Biochemist: A methionine sits in a helical, largely hydrophobic patch on our target, the PABC domain-containing protein from Arcella intermedia. The binder is a helical minibinder of 93 residues.

Target sequence: MIYAGAVPFTKEALLKVPPVERRQMIGEVLYPMVQQINPELAGKITGMILEVDLELLLEVVYNKERRDQMVAEALQVLRDFLSKK

Starting binder: SRIEEVRRGLEEAGRELRALQEKLASDESRRGAARLERRIDELFRALEEAEEREPRDRRAAEELEDQLLSILFGLIFLNKRFEREIAEAAAAQ

Here is the predicted structure of the unmutated complex.
């Protein structure tokens, strides 16, 4: 079980935290995980992933296969966005 | 300009979100939509401030583009959740 201070990373507990603080707590956990996969773009990828719904964010935090898939999808979207510029 | 392109993309994202909100049923989908709506409103305000301050600031434009990209990513997944909800409702009939 992952914690931020006294707050367990569960849907129920996180929904009680104000949205700005909730985003920061999840981002601090997620960023090093994303960094291990793609160090150069970890900041952008983490920022993108943080915009998905909370249930999916928790899957990404606790499940490596879901995390790898989400990072790959974020990279594809980022590459598509950059090619259109 | 880059800021004008972000504004157009954000306007389209807002229209897409509004249309989707009329169809969403689950509490999770509606919370996700509400969160993205707040993010869109925040980005519109940031766009106005950037245009007033220094509309050709390259760093500011890049930050606004990153925020739009993040919002678009959120919309992709909100749409995926909506499609899943439709498929589940159809299978239950």
């Amino acid at each position: 079980m992952i914690y931020a201070g006294a707050v367990p990373f569960t849907k129920e507990a996180l929904l009680k935290v104000p949205p700005v603080e909730r985003r920061q707590m999840i981002g601090e956990v997620l960023y090093p995980m994303v960094q291990q996969i793609n160090p150069e773009l970890a900041g952008k990828i983490t920022g993108m992933i943080l915009e998905v719904d909370l249930e999916l964010l928790l899957e990404v935090v606790y499940n490596k296969e879901r995390r790898d898939q989400m990072v790959a999808e974020a990279l594809q979207v980022l590459r598509d966005f950059l090619s259109k510029k | 300009s880059r800021i004008e392109e972000v504004r157009r993309g954000l306007e389209e994202a807002g229209r897409e979100l509004r249309a989707l909100q009329e169809k969403l049923a689950s509490d999770e989908s509606r919370r996700g939509a509400a969160r993205l709506e707040r993010r869109i409103d925040e980005l519109f305000r940031a766009l106005e401030e950037a245009e007033e301050r220094e509309p050709r600031d390259r760093r500011a434009a890049e930050e606004l583009e990153d925020q739009l990209l993040s919002i678009l990513f959120g919309l992709i997944f909100l749409n995926k959740r909506f499609e899943r909800e439709i498929a589940e409702a159809a299978a239950a009939q």

Structural biologist: That is the target's Met48, which faces the binder's third helix. Every structure and binding effect here is computed, not measured. Each step makes substitutions in the binder and is judged against the parent sequence, the best design so far.

Biochemist: Does binding survive p.Glu28Leu intact?

Structural biologist: No, it is predicted to weaken sharply. Glu28, in the second helix, forms a salt bridge with target Lys11. Leucine instead lies against target Asp53, Glu55 and Leu56, and the binder shifts, losing salt bridges to target Lys44 and Lys85. This charged edge may suit a hydrocarbon poorly.

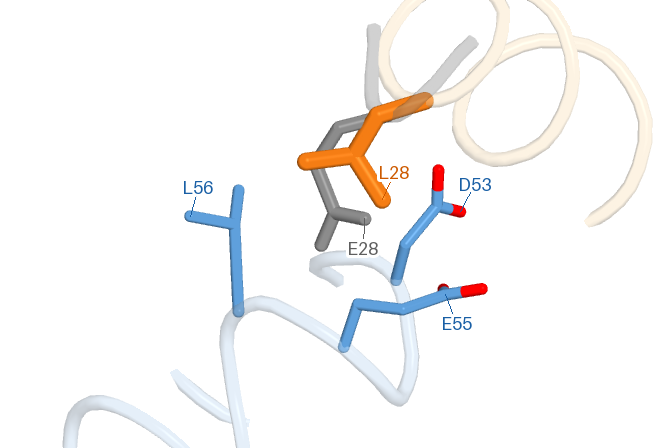
The p.Glu28Leu site near target Asp53, Glu55 and Leu56, with the old binder overlaid on the new pose: old side chain gray, new orange, target blue. Each close-up shows one of several predicted models, with close polar atoms joined by dashes; the text follows the consensus of the predictions, so the two can differ.

Biochemist: Before I order p.Glu5Arg, p.Arg39Glu and p.Ser70Asn together, do they hurt binding?

Structural biologist: No, they are predicted to help, and this becomes the parent sequence. In the third helix, Ser70 rests on target Glu51; asparagine also reaches target Gly47 and hydrogen-bonds to the Met48 backbone. Position 5 has no steady contact either way, and Glu39 trades a salt bridge with target Glu51 for possible repulsion. The hydrogen bond is a plausible cause, but it isn't isolated.

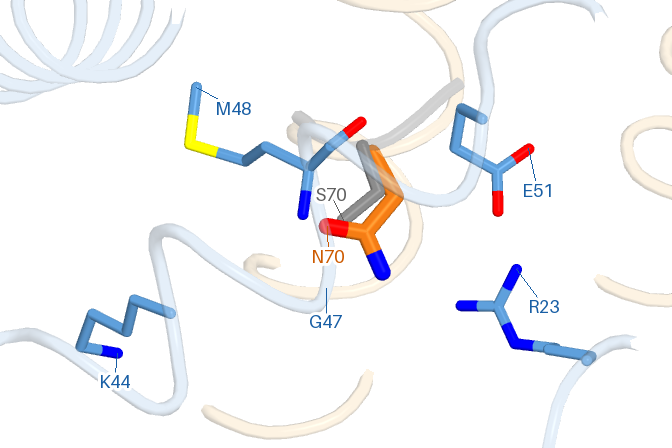
The p.Ser70Asn site with target Gly47, Met48 and Glu51.

Biochemist: Could you tell me how binding shifts, if at all, with p.Glu28Lys?

Structural biologist: It hardly shifts in the prediction, so Glu28 stays. Lysine gives up target Lys11 and pairs with target Glu55, which the binder's Arg81 releases. Either charge apparently finds a partner here.

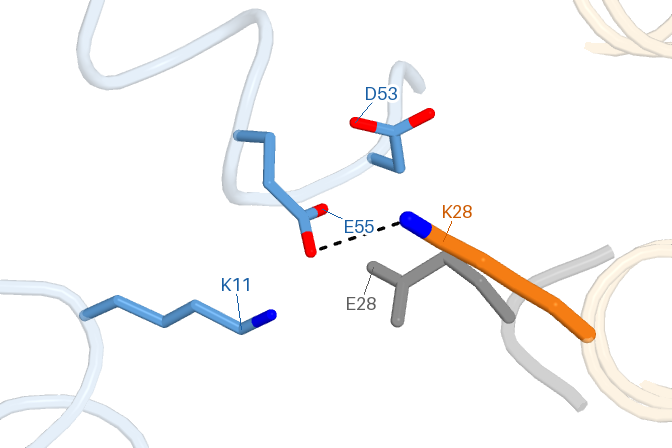
The p.Glu28Lys site with target Lys11, Asp53 and Glu55.

Biochemist: Is the variant with p.Glu28Ala, p.Phe73Leu and p.Phe77Trp a stronger binder?

Structural biologist: No, it is modelled as much weaker. Ala28 loses the salt bridge. In the third helix, Phe73 nestles among target Met48, Ile49, Val52, Met70, Glu73, Ala74 and Val77; the smaller leucine misses both valines. Trp77 leaves target Val52 and Glu73 and meets Arg66. Poorer packing may contribute, though the effects are entangled.

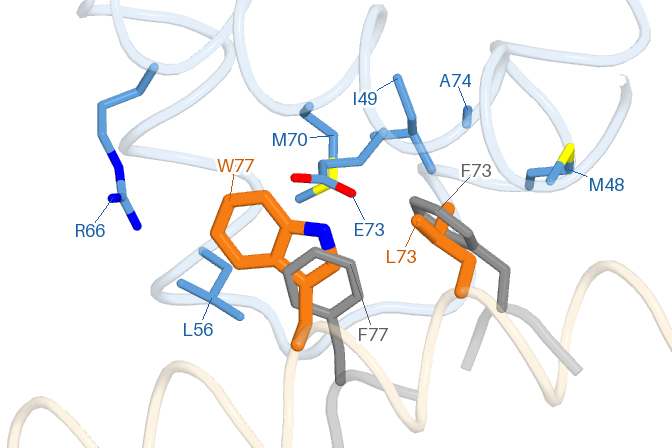
The p.Phe73Leu and p.Phe77Trp sites with target Met48, Leu56, Arg66 and Met70.

Biochemist: Does binding survive p.Gly74Glu, p.Ile76Met and p.Lys80Arg?

Structural biologist: No, predicted binding falls steeply. Arg80 keeps the salt bridge to target Glu73, while position 76 moves from target Val77 to Glu73. Gly74 grazes target Glu51, and glutamate there finds no steady partner. An acid beside an acid could be costly, but no single substitution can be blamed.

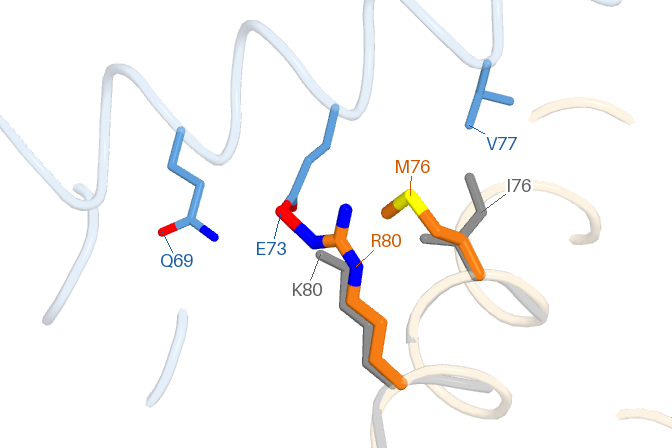
The p.Lys80Arg and p.Ile76Met sites with target Gln69, Glu73 and Val77, the old binder overlaid on the new pose.

Biochemist: Before p.Glu39Asp, p.Phe73Trp and p.Gly74Ser go on the order sheet, do they hurt?

Structural biologist: Yes, computed binding suffers badly. Trp73 hydrogen-bonds to the target's Met48 backbone but loses Ile49. Asp39 and Ser74 make no steady contact, and the binder's Arg35 loses its hydrogen bond to the target's Glu51 backbone. The added bulk may seat the helix less well.

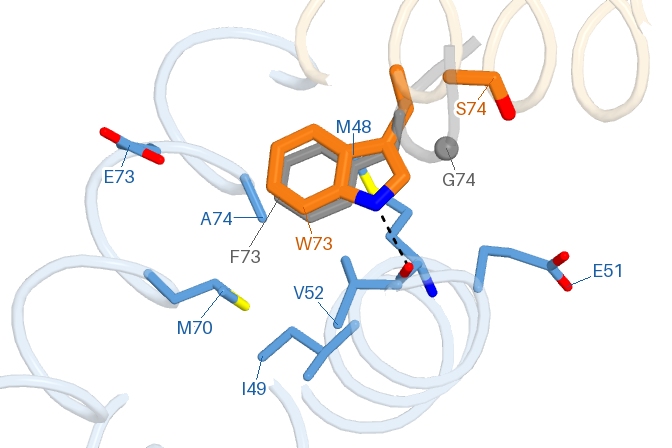
The p.Phe73Trp and p.Gly74Ser sites with target Met48, Ile49 and Glu51.

Biochemist: How does binding shift with p.Phe73Ala alone?

Structural biologist: Far downward in the prediction, with no reliable bound arrangement emerging. Alanine removes the ring that fills the hollow between target Met48, Val52 and Met70, which suggests that ring anchors the interface.

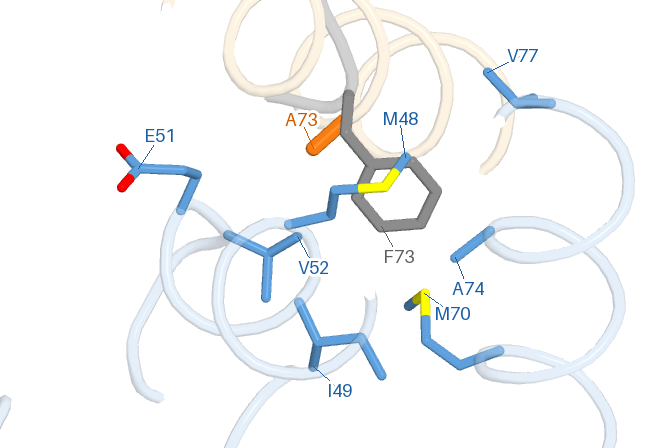
The p.Phe73Ala site with target Met48, Val52, Met70 and Val77.

Biochemist: Do p.Arg35Leu, p.Glu65Asp and p.Phe73Tyr make a stronger binder?

Structural biologist: No, a far weaker one is predicted. Leu35 loses the hydrogen bond to target Glu51, and Asp65 the salt bridge to target Lys85. Tyr73 keeps target Met48 but otherwise moves over to Leu78 and Phe81. Perhaps its hydroxyl is unwelcome in the oily hollow, though it isn't tested alone.

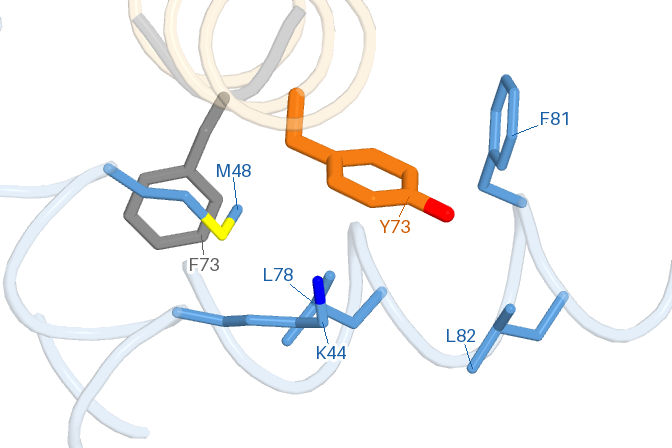
The p.Phe73Tyr site with target Met48, Leu78 and Phe81, the old binder overlaid on the new pose.

Biochemist: Does binding come through p.Asn70Leu intact?

Structural biologist: No, it is expected to weaken. Leucine still covers target Gly47 and Glu51 and touches Met48, but its side chain cannot hydrogen-bond to the backbone. That supports a role for asparagine's amide beyond filling space.

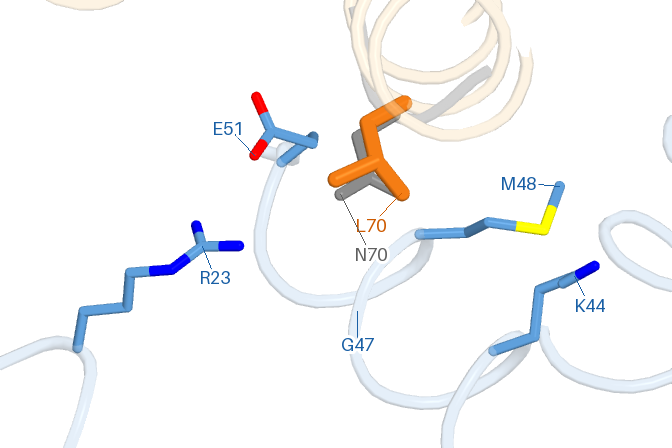
The p.Asn70Leu site with target Gly47, Met48 and Glu51.

Biochemist: Before I order p.Lys80Ala, does it hurt binding?

Structural biologist: Yes, severely, by prediction. The salt bridge to target Glu73 disappears, and the binder's Phe77 loses touch with that same glutamate. Lysine probably secures this edge of the hydrophobic patch.

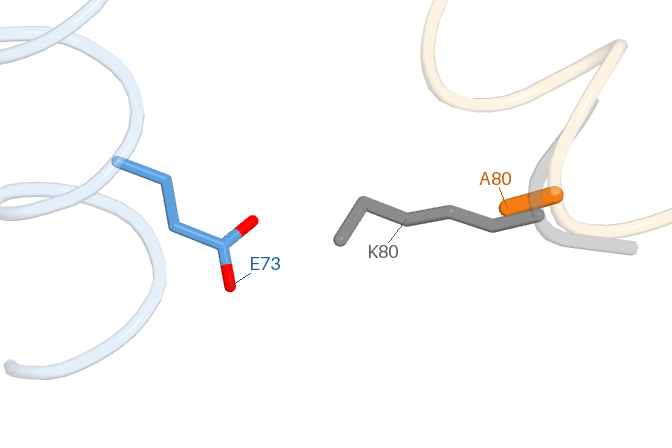
The p.Lys80Ala site with target Glu73.

Biochemist: How does binding shift, if at all, with p.Arg35Phe, p.Glu39Asp and p.Phe77Tyr?

Structural biologist: Sharply downward in the model. Tyr77 keeps phenylalanine's packing on target Val52, Leu56 and Met70 and adds a hydrogen bond to target Glu73. Phe35 and Asp39 make no steady contact. Losing Arg35's hold on target Glu51 is one possible cause.

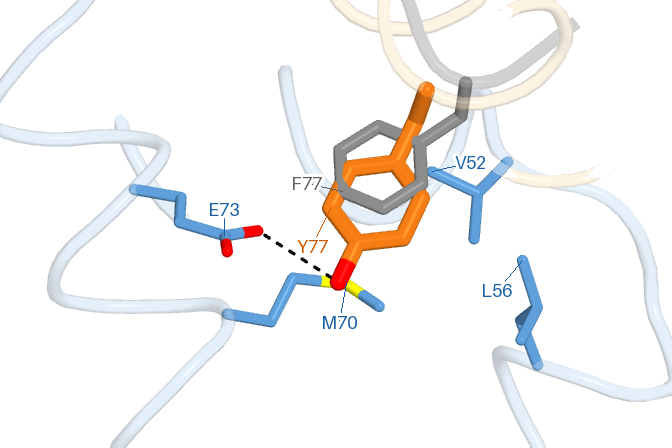
The p.Phe77Tyr site with target Val52, Leu56, Met70 and Glu73.

Biochemist: Is the p.Leu68Ile variant a stronger binder?

Structural biologist: No, it is computed to be much weaker. Leu68 only brushes target Phe81. Isoleucine packs against it, but the binder shifts and Arg35 loses its hydrogen bond. Branching near the backbone may disturb how the third helix sits.

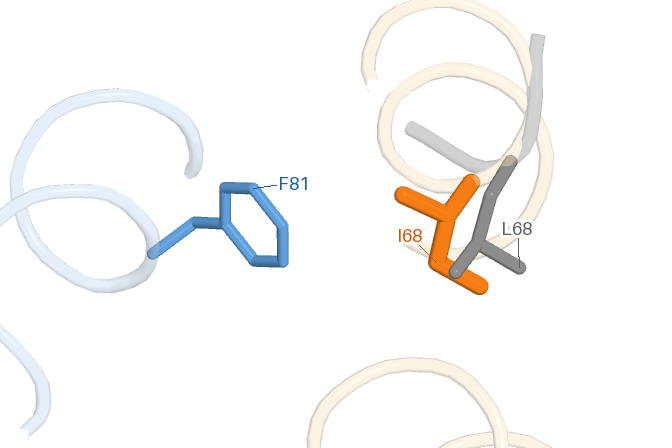
The p.Leu68Ile site with target Phe81.

Biochemist: Does binding survive p.Leu24Thr intact?

Structural biologist: Yes, and it is predicted to improve, making this the parent sequence. Neither residue at this loop position steadily touches the target. Some like-charge pairings vanish elsewhere, but so does the binder's Glu65 salt bridge to target Lys85, so the contacts offer no clear explanation.

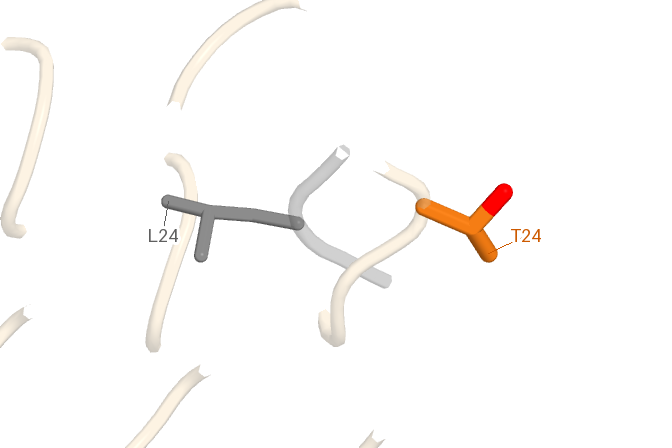
The p.Leu24Thr site, with no target residue near enough to draw.

Biochemist: Before I add p.Gly74Leu to the order, does it hurt?

Structural biologist: Yes, modelled binding suffers greatly. Where glycine barely meets target Glu51, leucine presses on it and on Met48. The binder shifts, and Arg35 loses its hydrogen bond. Together with the glutamate and serine variants, this suggests there is little room for a side chain.

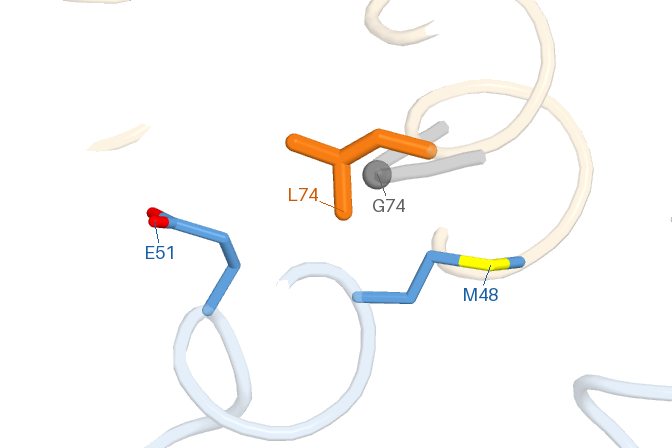
The p.Gly74Leu site with target Met48 and Glu51, the old binder overlaid on the new pose.

Biochemist: Could you tell me how binding shifts with p.Arg30Met, p.Leu72Phe and p.Phe77Gln?

Structural biologist: Downward, the prediction says. Position 30 makes no steady contact, and position 72 goes from skimming target Phe81 to skimming Val77. Gln77 hydrogen-bonds to target Glu73 but abandons Val52, Leu56 and Met70, while the binder's Arg35 releases target Glu51. The polar bond probably cannot repay those losses.

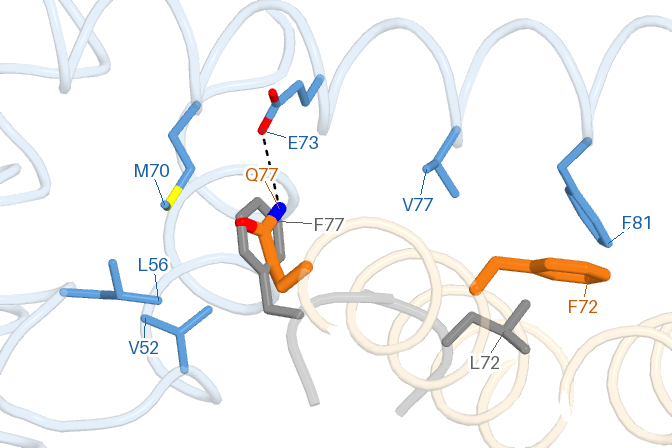
The p.Phe77Gln and p.Leu72Phe sites with target Leu56, Glu73, Val77 and Phe81.

Biochemist: Is the combination of p.Glu65Tyr, p.Phe73His and p.Phe77Val stronger?

Structural biologist: No, it is predicted to be far weaker, with no dependable placement on the target. Glu65 lies against target Phe81 in the parent sequence, but I suspect the two phenylalanines matter more: histidine is more polar, and valine much smaller.

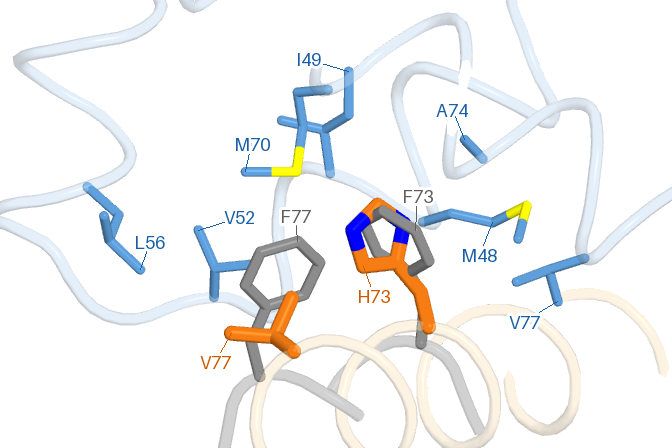
The p.Phe73His and p.Phe77Val sites with target Met48, Val52, Leu56 and Met70.

Biochemist: Does binding survive p.Arg15Glu, p.Phe77Gln and p.Ile86Ala?

Structural biologist: Not intact; it weakens in the model. Positions 15 and 86 have no steady target contact before or after. Gln77 again hydrogen-bonds to target Glu73 and this time keeps Val52 and Met70, but loses Leu56. Both glutamine variants point toward a preference for the ring, though neither isolates it.

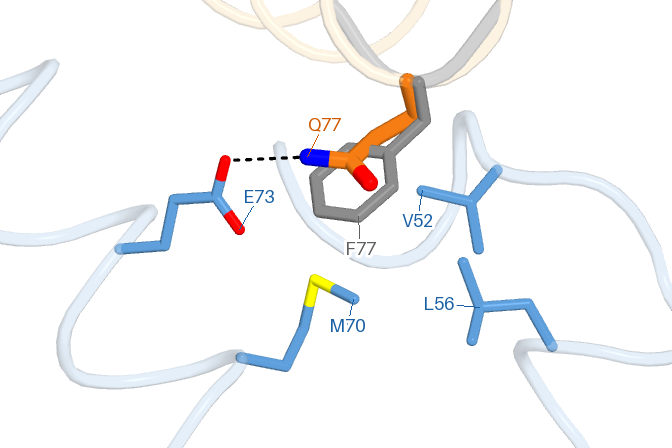
The p.Phe77Gln site with target Val52, Leu56, Met70 and Glu73.

Biochemist: Before I order p.Arg2Glu, does it hurt binding?

Structural biologist: No, it is essentially neutral in the prediction, and Arg2 stays. That first-helix arginine has no steady contact, and glutamate only grazes target Lys85. The binder's Glu65 regains its salt bridge to that lysine without evident benefit.

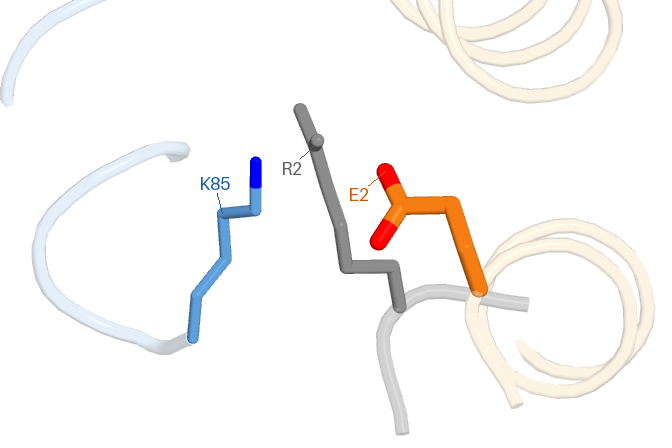
The p.Arg2Glu site with target Lys85.

Biochemist: Which design comes out best?

Structural biologist: The one carrying p.Glu5Arg, p.Leu24Thr, p.Arg39Glu and p.Ser70Asn. It is predicted to bind better than the start, with a confidently modelled interface.

Final binder: SRIERVRRGLEEAGRELRALQEKTASDESRRGAARLEREIDELFRALEEAEEREPRDRRAAEELEDQLLNILFGLIFLNKRFEREIAEAAAAQ

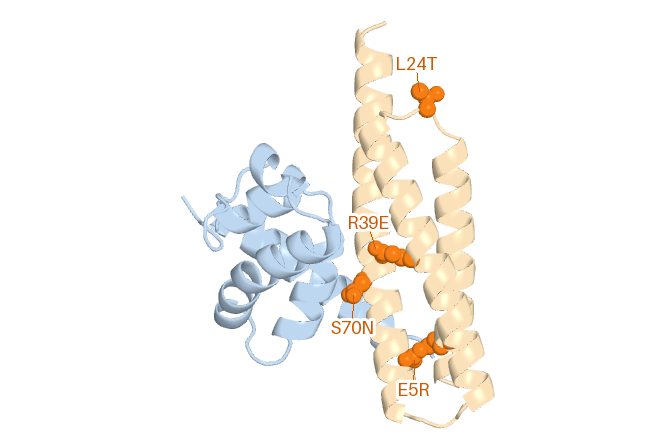
The final complex, target pale blue and binder pale orange, with side chains that differ from the start as orange spheres.

Biochemist: So what does this target want from a binder?

Structural biologist: The predictions favor a helix with a hydrophobic center: Phe73 in the hollow beside target Met48, Phe77 over target Val52, Leu56 and Met70, and Leu69 against target Leu78 and Phe81. Around it, they favor Asn70 bonding to the target's Met48 backbone, Lys80 pairing with target Glu73 and, less certainly, Arg35 holding target Glu51. Binder position 28 accepts either charge, and threonine is preferred at 24 for unclear reasons.

They disfavor shrinking Phe73, removing the Lys80 side chain, leucine at 28 or 70, isoleucine at 68, and crowding the space Gly74 leaves. Added contacts appear to be a poor bargain when they displace the helix.